# A nanobody against Mycoplasmopsis dihydrofolate reductase

The starting design is a nanobody that sits against a helix of dihydrofolate reductase from Mycoplasmopsis, using its three binding loops (CDRs) and part of its framework. Structures here are computer models, and every verdict on whether a change helps or harms binding is calculated too, not measured.

Target sequence: MILASTVSGLIGLKDNTLPWYIPKDLIFFSEQTKNSILIFGNNTFQNLPEKMFINKKNRKFYVLSIEKIRQNTNFIDKEFNSISELELFLTENNNKNKDIYLCGGKFIYETFFNHASELYLTTIKNNLDKNFKDEEKIILDIKKIKSFFKNKEKIIYEDFQIKIEKYSK

Starting nanobody: QVQLQESGGGLVQPGGSLRLSCAASGDPSKFFFIGWYRQSPGKQRELVATIFGGGETDHVYSVKGRFTISRENAKNAWYLQMNSLKPEDTGVYYCHAFTKELKGSWGQGTQVTVSS

Structure prediction before any mutation:
Amino acid sequence: MILASTVSGLIGLKDNTLPWYIPKDLIFFSEQTKNSILIFGNNTFQNLPEKMFINKKNRKFYVLSIEKIRQNTNFIDKEFNSISELELFLTENNNKNKDIYLCGGKFIYETFFNHASELYLTTIKNNLDKNFKDEEKIILDIKKIKSFFKNKEKIIYEDFQIKIEKYSK
Amino acid sequence: QVQLQESGGGLVQPGGSLRLSCAASGDPSKFFFIGWYRQSPGKQRELVATIFGGGETDHVYSVKGRFTISRENAKNAWYLQMNSLKPEDTGVYYCHAFTKELKGSWGQGTQVTVSS
Repeated sequence: MILASTVSGLIGLKDNTLPWYIPKDLIFFSEQTKNSILIFGNNTFQNLPEKMFINKKNRKFYVLSIEKIRQNTNFIDKEFNSISELELFLTENNNKNKDIYLCGGKFIYETFFNHASELYLTTIKNNLDKNFKDEEKIILDIKKIKSFFKNKEKIIYEDFQIKIEKYSK
Repeated sequence: QVQLQESGGGLVQPGGSLRLSCAASGDPSKFFFIGWYRQSPGKQRELVATIFGGGETDHVYSVKGRFTISRENAKNAWYLQMNSLKPEDTGVYYCHAFTKELKGSWGQGTQVTVSS
């Protein structure tokens, strides 16, 4: 499982944008997830940057869509049409040599986090939440997620702006 | 370890221009990201402009069209051309570069002051 949030759990905005631009987090995500299966919800997948599709880095895009998929269908390597289908896939593939990443959004993280063995967490230190109304924000229950991943394995990177950590359950 | 040194700061009138330089000592060939950051009085350091290893550039909205980031490979140097300077552009400007492994360096900073 790989995600970036503020301390309060802000992971994005309702207009499908991020309230930050942090090149170090983008580079970390890109390098960490290469040669892997990336699992997205439909909204997150439809709003991926165009360069993710151009520079795929041997990544496979697996998408959970309970509703209609509208765009970029030719870049989908596998589609799940129900929660049960994705749960079955995660259970059957628990021992594979290929890395599988839960890449969001909120619904994917909150529904399937208990299938992940590891968490890569980027914490944005800036208090960005004050710049937005509550109805504009997408907030993850980051305390619940972190309570499942009890073991802090290491700090991968830290500066004045971000901290990138690895956790395990 | 690669060291970075900024130069070209100074005092300039509104509407004026400056060119900042960032010189690397050591081998910068593994740098994937090179950026210019600024720190205004009483504010946090912010990204202003960046150039990636593939040559792609990006600028924050407030400086887009006024500032241009470039590189000179033969000299291991990066430049920030700043045109149409405004009082709000006042601050300490830092060069920062890092690898795909997030290993990198900060320069010491150069002061830019835009005042009449």

Numbering runs sequentially along each chain, not by an antibody scheme. The nanobody's F32, F33, F52, F98 and L102 cover the target's helical P23, K24 and I27. On one flank, its L47 and D58 meet the target's Y21. On the other, its R45 and W106 lie against the target's F160. Every change is made to the nanobody, starting from the best design so far.

## CDR3 and the helix face

What happens when K103R and G104D alter two CDR3 residues that have no steady contact with the target? The predicted effect is strongly negative, and the nanobody no longer docks convincingly. The contacts offer no explanation, and neither change can be blamed alone.

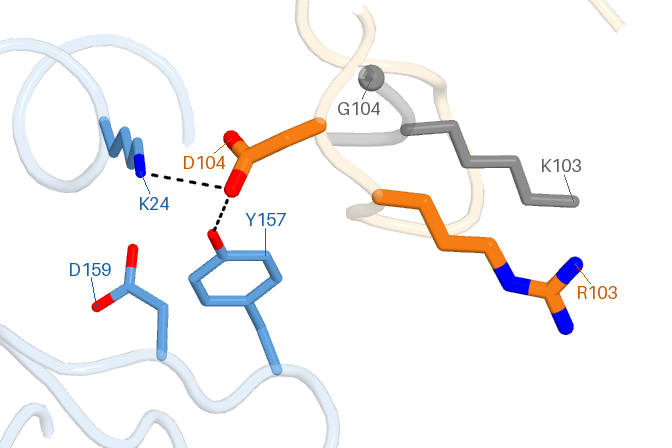
G104D and K103R near the target's K24, Y157 and D159, with old side chains gray, new ones orange and target residues blue. Here and below, any dashes link polar atoms that lie close in one sampled model; only those that persist from model to model count as bonds in the text.

How does the design respond to T50S, at a residue grazing the target's Y21, together with F98P, at a ring resting on the target's K24 and I27? The predicted effect is again very negative, with no reliable placement. Proline removes a broad ring and constrains the backbone, making it the likelier culprit, though the pair is not separated.

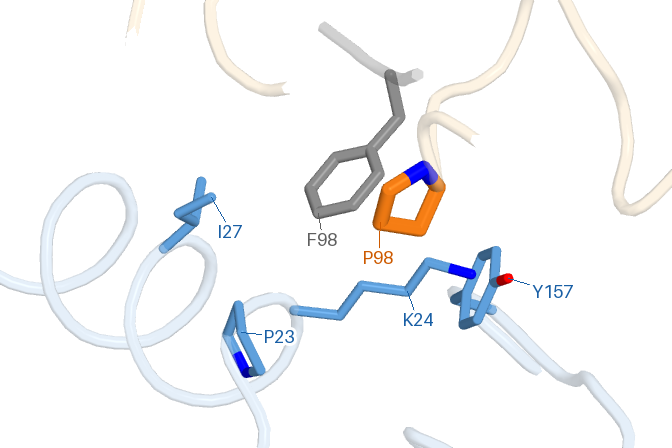
F98P, overlaid on the earlier pose, with the target's P23, K24, I27 and Y157.

What of F33I and L102Y, where the phenylalanine touches the target's P23 and the leucine its K24 and Y157? This step has a large negative predicted effect and leaves the binding position uncertain. Isoleucine branches close to the backbone and tyrosine is bulky and rigid, so either might fit poorly.

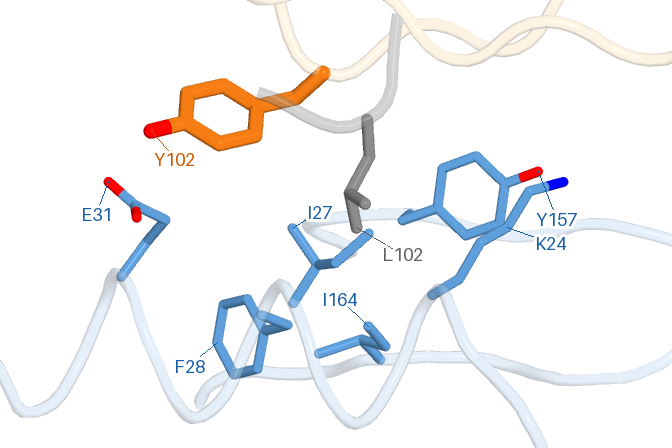
L102Y, overlaid on the earlier pose, among the target's K24, I27, F28, E31 and Y157.

And if the same two residues, with the same contacts, instead undergo F33L and L102M? The predicted effect is positive, and both changes are kept. L33 touches the target's P23 and K24, while M102 reaches its I27, F28, E31 and I156. The nanobody's F98 gains contact with the target's Y157, and H96 moves its hydrogen bond from the target's K24 to Y157. Flexible methionine may follow this surface better, though leucine may share the credit.

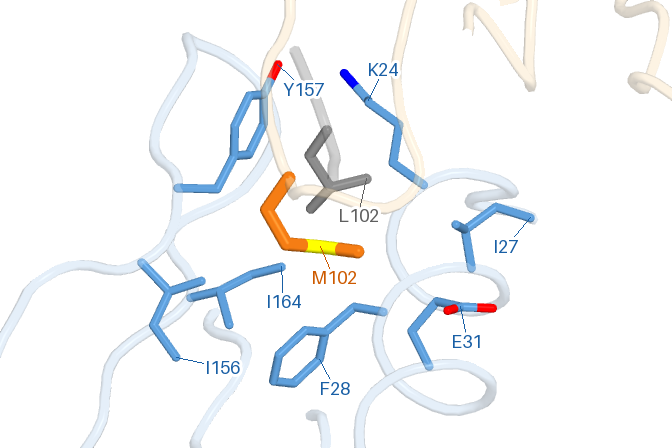
L102M among the target's K24, I27, F28, E31, I156 and Y157.

## Around CDR2

What comes of enlarging two lightly engaged threonines with T50L and T99F, the first brushing the target's Y21 and P23, the second its I27? The predicted effect is heavily negative, and no dependable complex emerges. One or both side chains may be too large for the space.

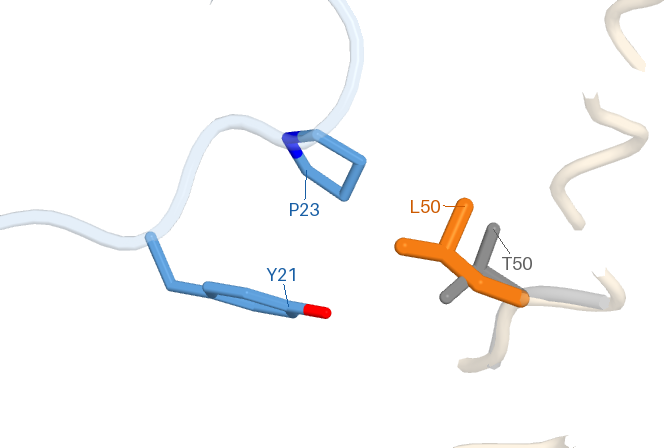
T50L, overlaid on the earlier pose, beside the target's Y21 and P23.

Does G54D matter, given that this CDR2 glycine makes no lasting contact with the target? Its predicted effect is sharply negative, and the model cannot place the nanobody with confidence. No lost contact accounts for this. Glycine permits backbone angles that other residues resist, and the loop may need that freedom.

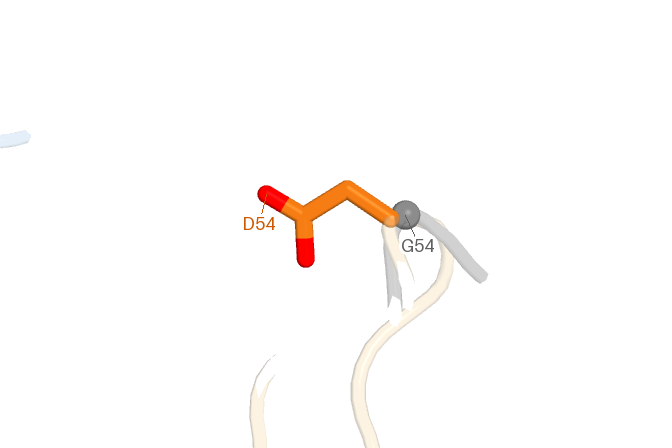
G54D, overlaid on the earlier pose, with no target residue near enough to draw.

How about D58P, replacing an aspartate that lies against the target's Y21 and hydrogen-bonds to it? The result is a large negative predicted effect, without a trustworthy pose. Proline lacks a backbone hydrogen-bond donor and restricts the chain, so it may distort this edge of CDR2.

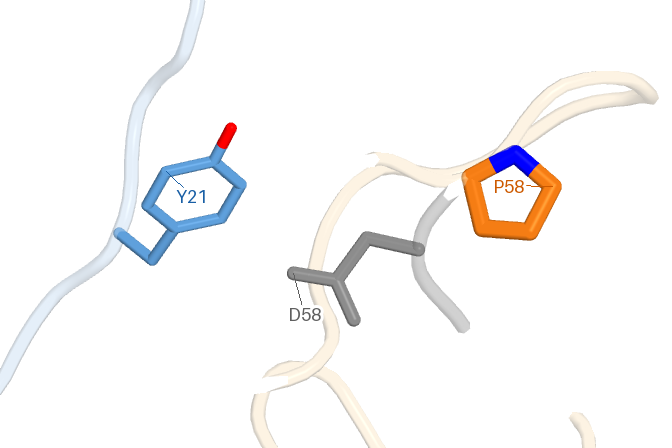
D58P beside the target's Y21.

## CDR1 and CDR3 along the helix

What does H96F do to a position that touches the target's K24 and hydrogen-bonds to its Y157? The predicted effect is strongly negative. F96 makes no steady target contact, and the nanobody's F98 and M102 both leave the target's I27. New contacts, including a hydrogen bond from the nanobody's Y37 to the target's Q161, do not compensate. The larger, nonpolar ring seems to shift CDR3.

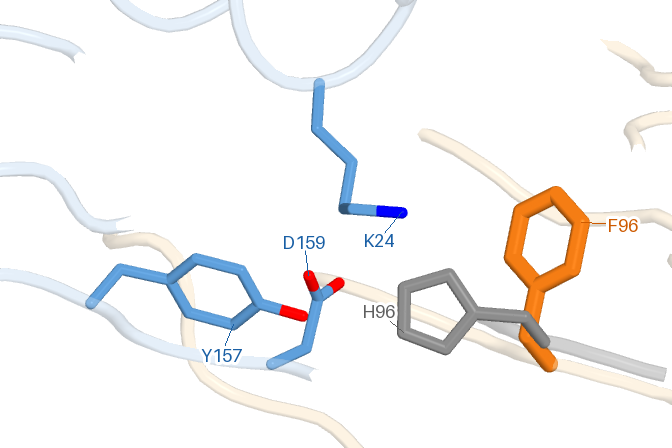
H96F near the target's K24, Y157 and D159.

What follows from L33A and M102F, when the leucine covers the target's P23 and K24 and the methionine its I27, F28, E31 and I156? Docking becomes unreliable, and the predicted effect is very negative. Alanine could leave a gap, or the ring at 102 could crowd its neighbors, as tyrosine may have done.

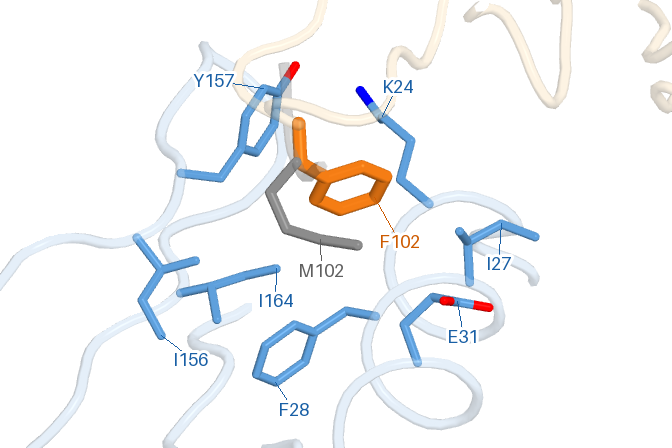
M102F, overlaid on the earlier pose, among the target's I27, F28, E31, I156 and Y157.

How does the design fare with F32A, which trims a ring resting on the target's I27 to a methyl group? The predicted effect is positive, and A32 is carried forward. Alanine still touches the target's I27, and the nanobody's T50 settles onto the target's P23, although H96 loses its hydrogen bond. A modelled like-charge encounter between the nanobody's K100 and the target's K57 also disappears. Less bulk may let the nanobody seat more comfortably.

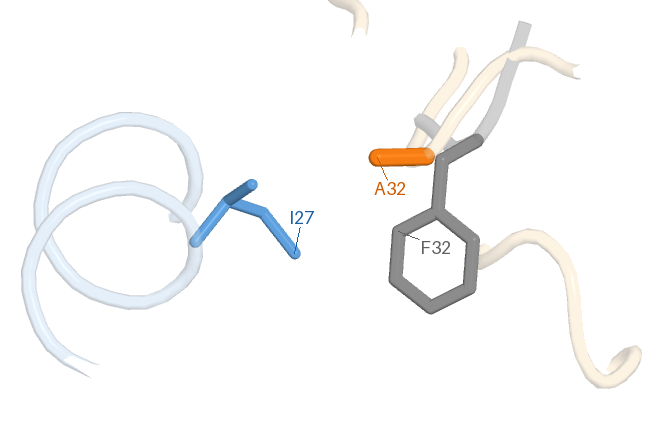
F32A beside the target's I27.

What if M102L restores leucine where methionine spans the target's I27, F28, E31 and I156? Here the predicted effect is negative. Leucine retains only the target's F28 and I156. Because this change comes alone, it supports the idea that methionine's longer, unbranched chain suits the site.

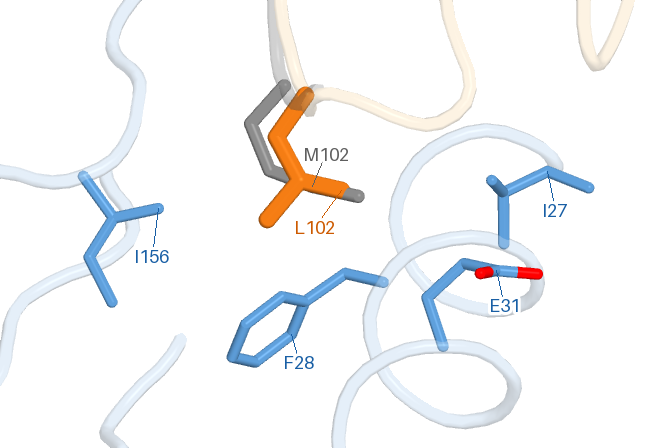
M102L with the target's I27, F28, E31 and I156.

Where does K100G lead, removing a lysine that lies against the target's E31? It leads to a negative predicted effect. Glycine only skims the target's I27 and E31. The design probably misses both the long side chain and its positive charge near the glutamate.

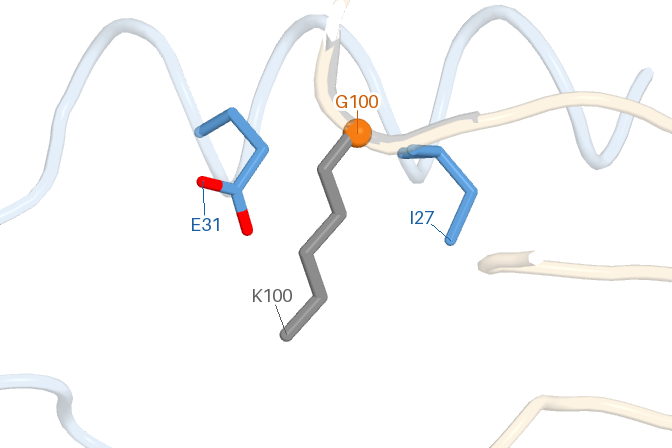
K100G near the target's I27 and E31.

What does F98Y bring, adding a hydroxyl to the ring that contacts the target's K24, I27 and Y157? The predicted effect is negative. Tyrosine keeps those contacts and even hydrogen-bonds to the backbone of the target's K24, so the contacts do not explain the decline. Burying a polar group may cost more than the bond repays.

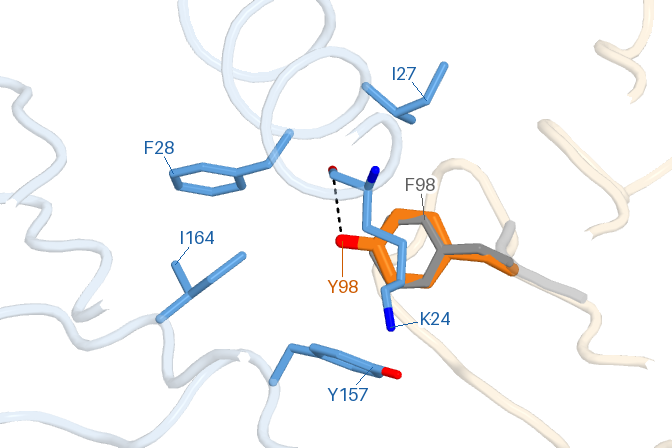
F98Y among the target's K24, I27, F28, Y157 and I164.

## The helix and its flanks

How do T50P and F52L play out, when both old residues touch the target's P23 and F52 also meets its I27? The predicted effect is about neutral, and neither is adopted. P50 just reaches the target's Y21, and L52 brushes its Y21, P23 and K51. The lighter contact costs little, suggesting some tolerance here, unless the changes offset each other.

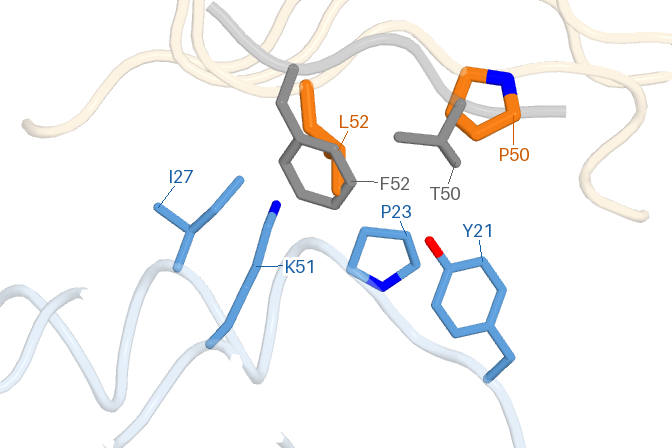
T50P and F52L near the target's Y21, P23, I27 and K51.

What about L33I, at a leucine now touching the target's P23, K24 and I27, combined with F98W, at the ring on the target's K24, I27 and Y157? The predicted effect is severely negative, with no credible docking. Tryptophan may be too large or isoleucine the wrong shape. Both variants containing I33 fare badly, but each carries a second change.

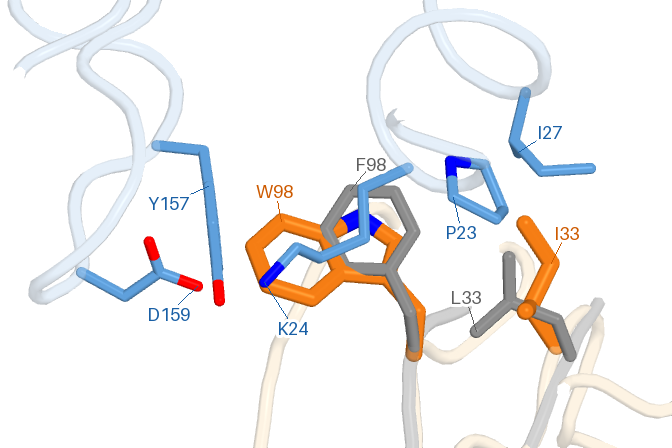
L33I and F98W, overlaid on the earlier pose, with the target's P23, K24, I27, Y157 and D159.

What results from D58H and G104D, when the aspartate touches and hydrogen-bonds to the target's Y21 and the glycine grazes its Y157? The predicted effect is positive, and both stay. H58 rests on the target's Y21 without the hydrogen bond. D104 forms a salt bridge with the target's K24, and both touches and hydrogen-bonds to its Y157. The nanobody's K100 gains a salt bridge to the target's E31 and F52 spreads onto its Y21 and L26, while H96 and M102 give up some contacts.

Charge pairing is a plausible reason, though neither change is isolated. G104D also appeared in the unfavorable first step, so its value may depend on its partner or on the changes kept since.

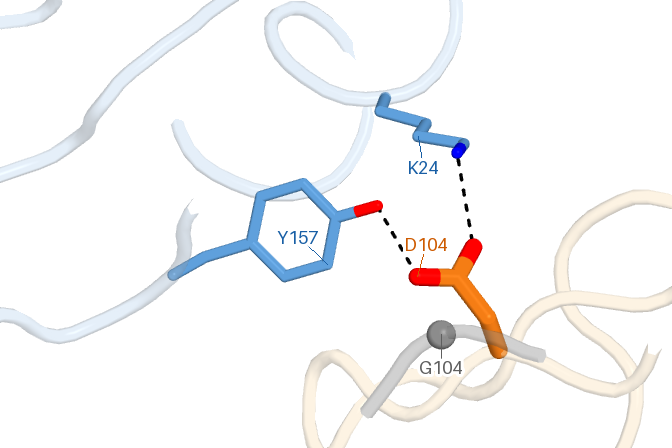
G104D beside the target's K24 and Y157.

## What the target asks of a binder

The best design overall carries F32A, F33L, D58H, L102M and G104D. Its modelled interface is confident, and its predicted binding is far better than at the start.

Final nanobody: QVQLQESGGGLVQPGGSLRLSCAASGDPSKFALIGWYRQSPGKQRELVATIFGGGETHHVYSVKGRFTISRENAKNAWYLQMNSLKPEDTGVYYCHAFTKEMKDSWGQGTQVTVSS

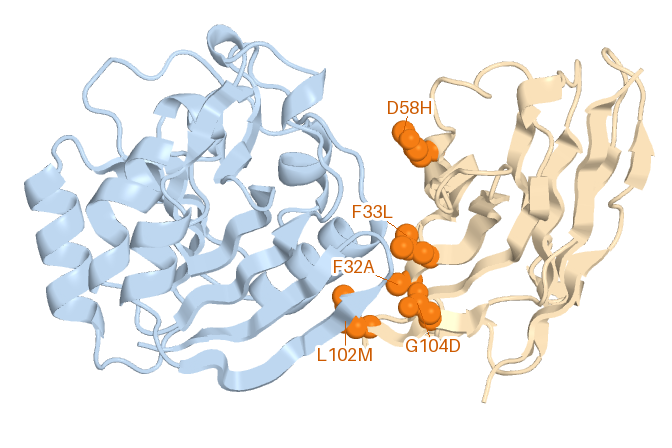
The whole final complex, with the target pale blue, the nanobody pale orange and side chains that differ from the start as orange spheres.

The predictions favor closely fitted nonpolar side chains over the target's P23, K24, I27 and F28: small alanine at nanobody position 32, leucine at 33, phenylalanine at 98 and flexible methionine at 102. On the flanks, the favored design lays L47, F52 and H58 against the target's Y21, and Y37, R45 and W106 against its F160. Opposite charges complete the fit, with the nanobody's D104, K100 and E56 pairing with the target's K24, E31 and K51, respectively.

The predictions argue against proline at nanobody position 58, aspartate at 54, phenylalanine at 96, tyrosine at 98, glycine at 100 and leucine at 102. Isoleucine or alanine at 33, proline or tryptophan at 98, and aromatic rings at 102 also look risky, though they were tried only in pairs. On this surface, shape and well-placed charge appear to count for more than added bulk or an extra hydrogen bond.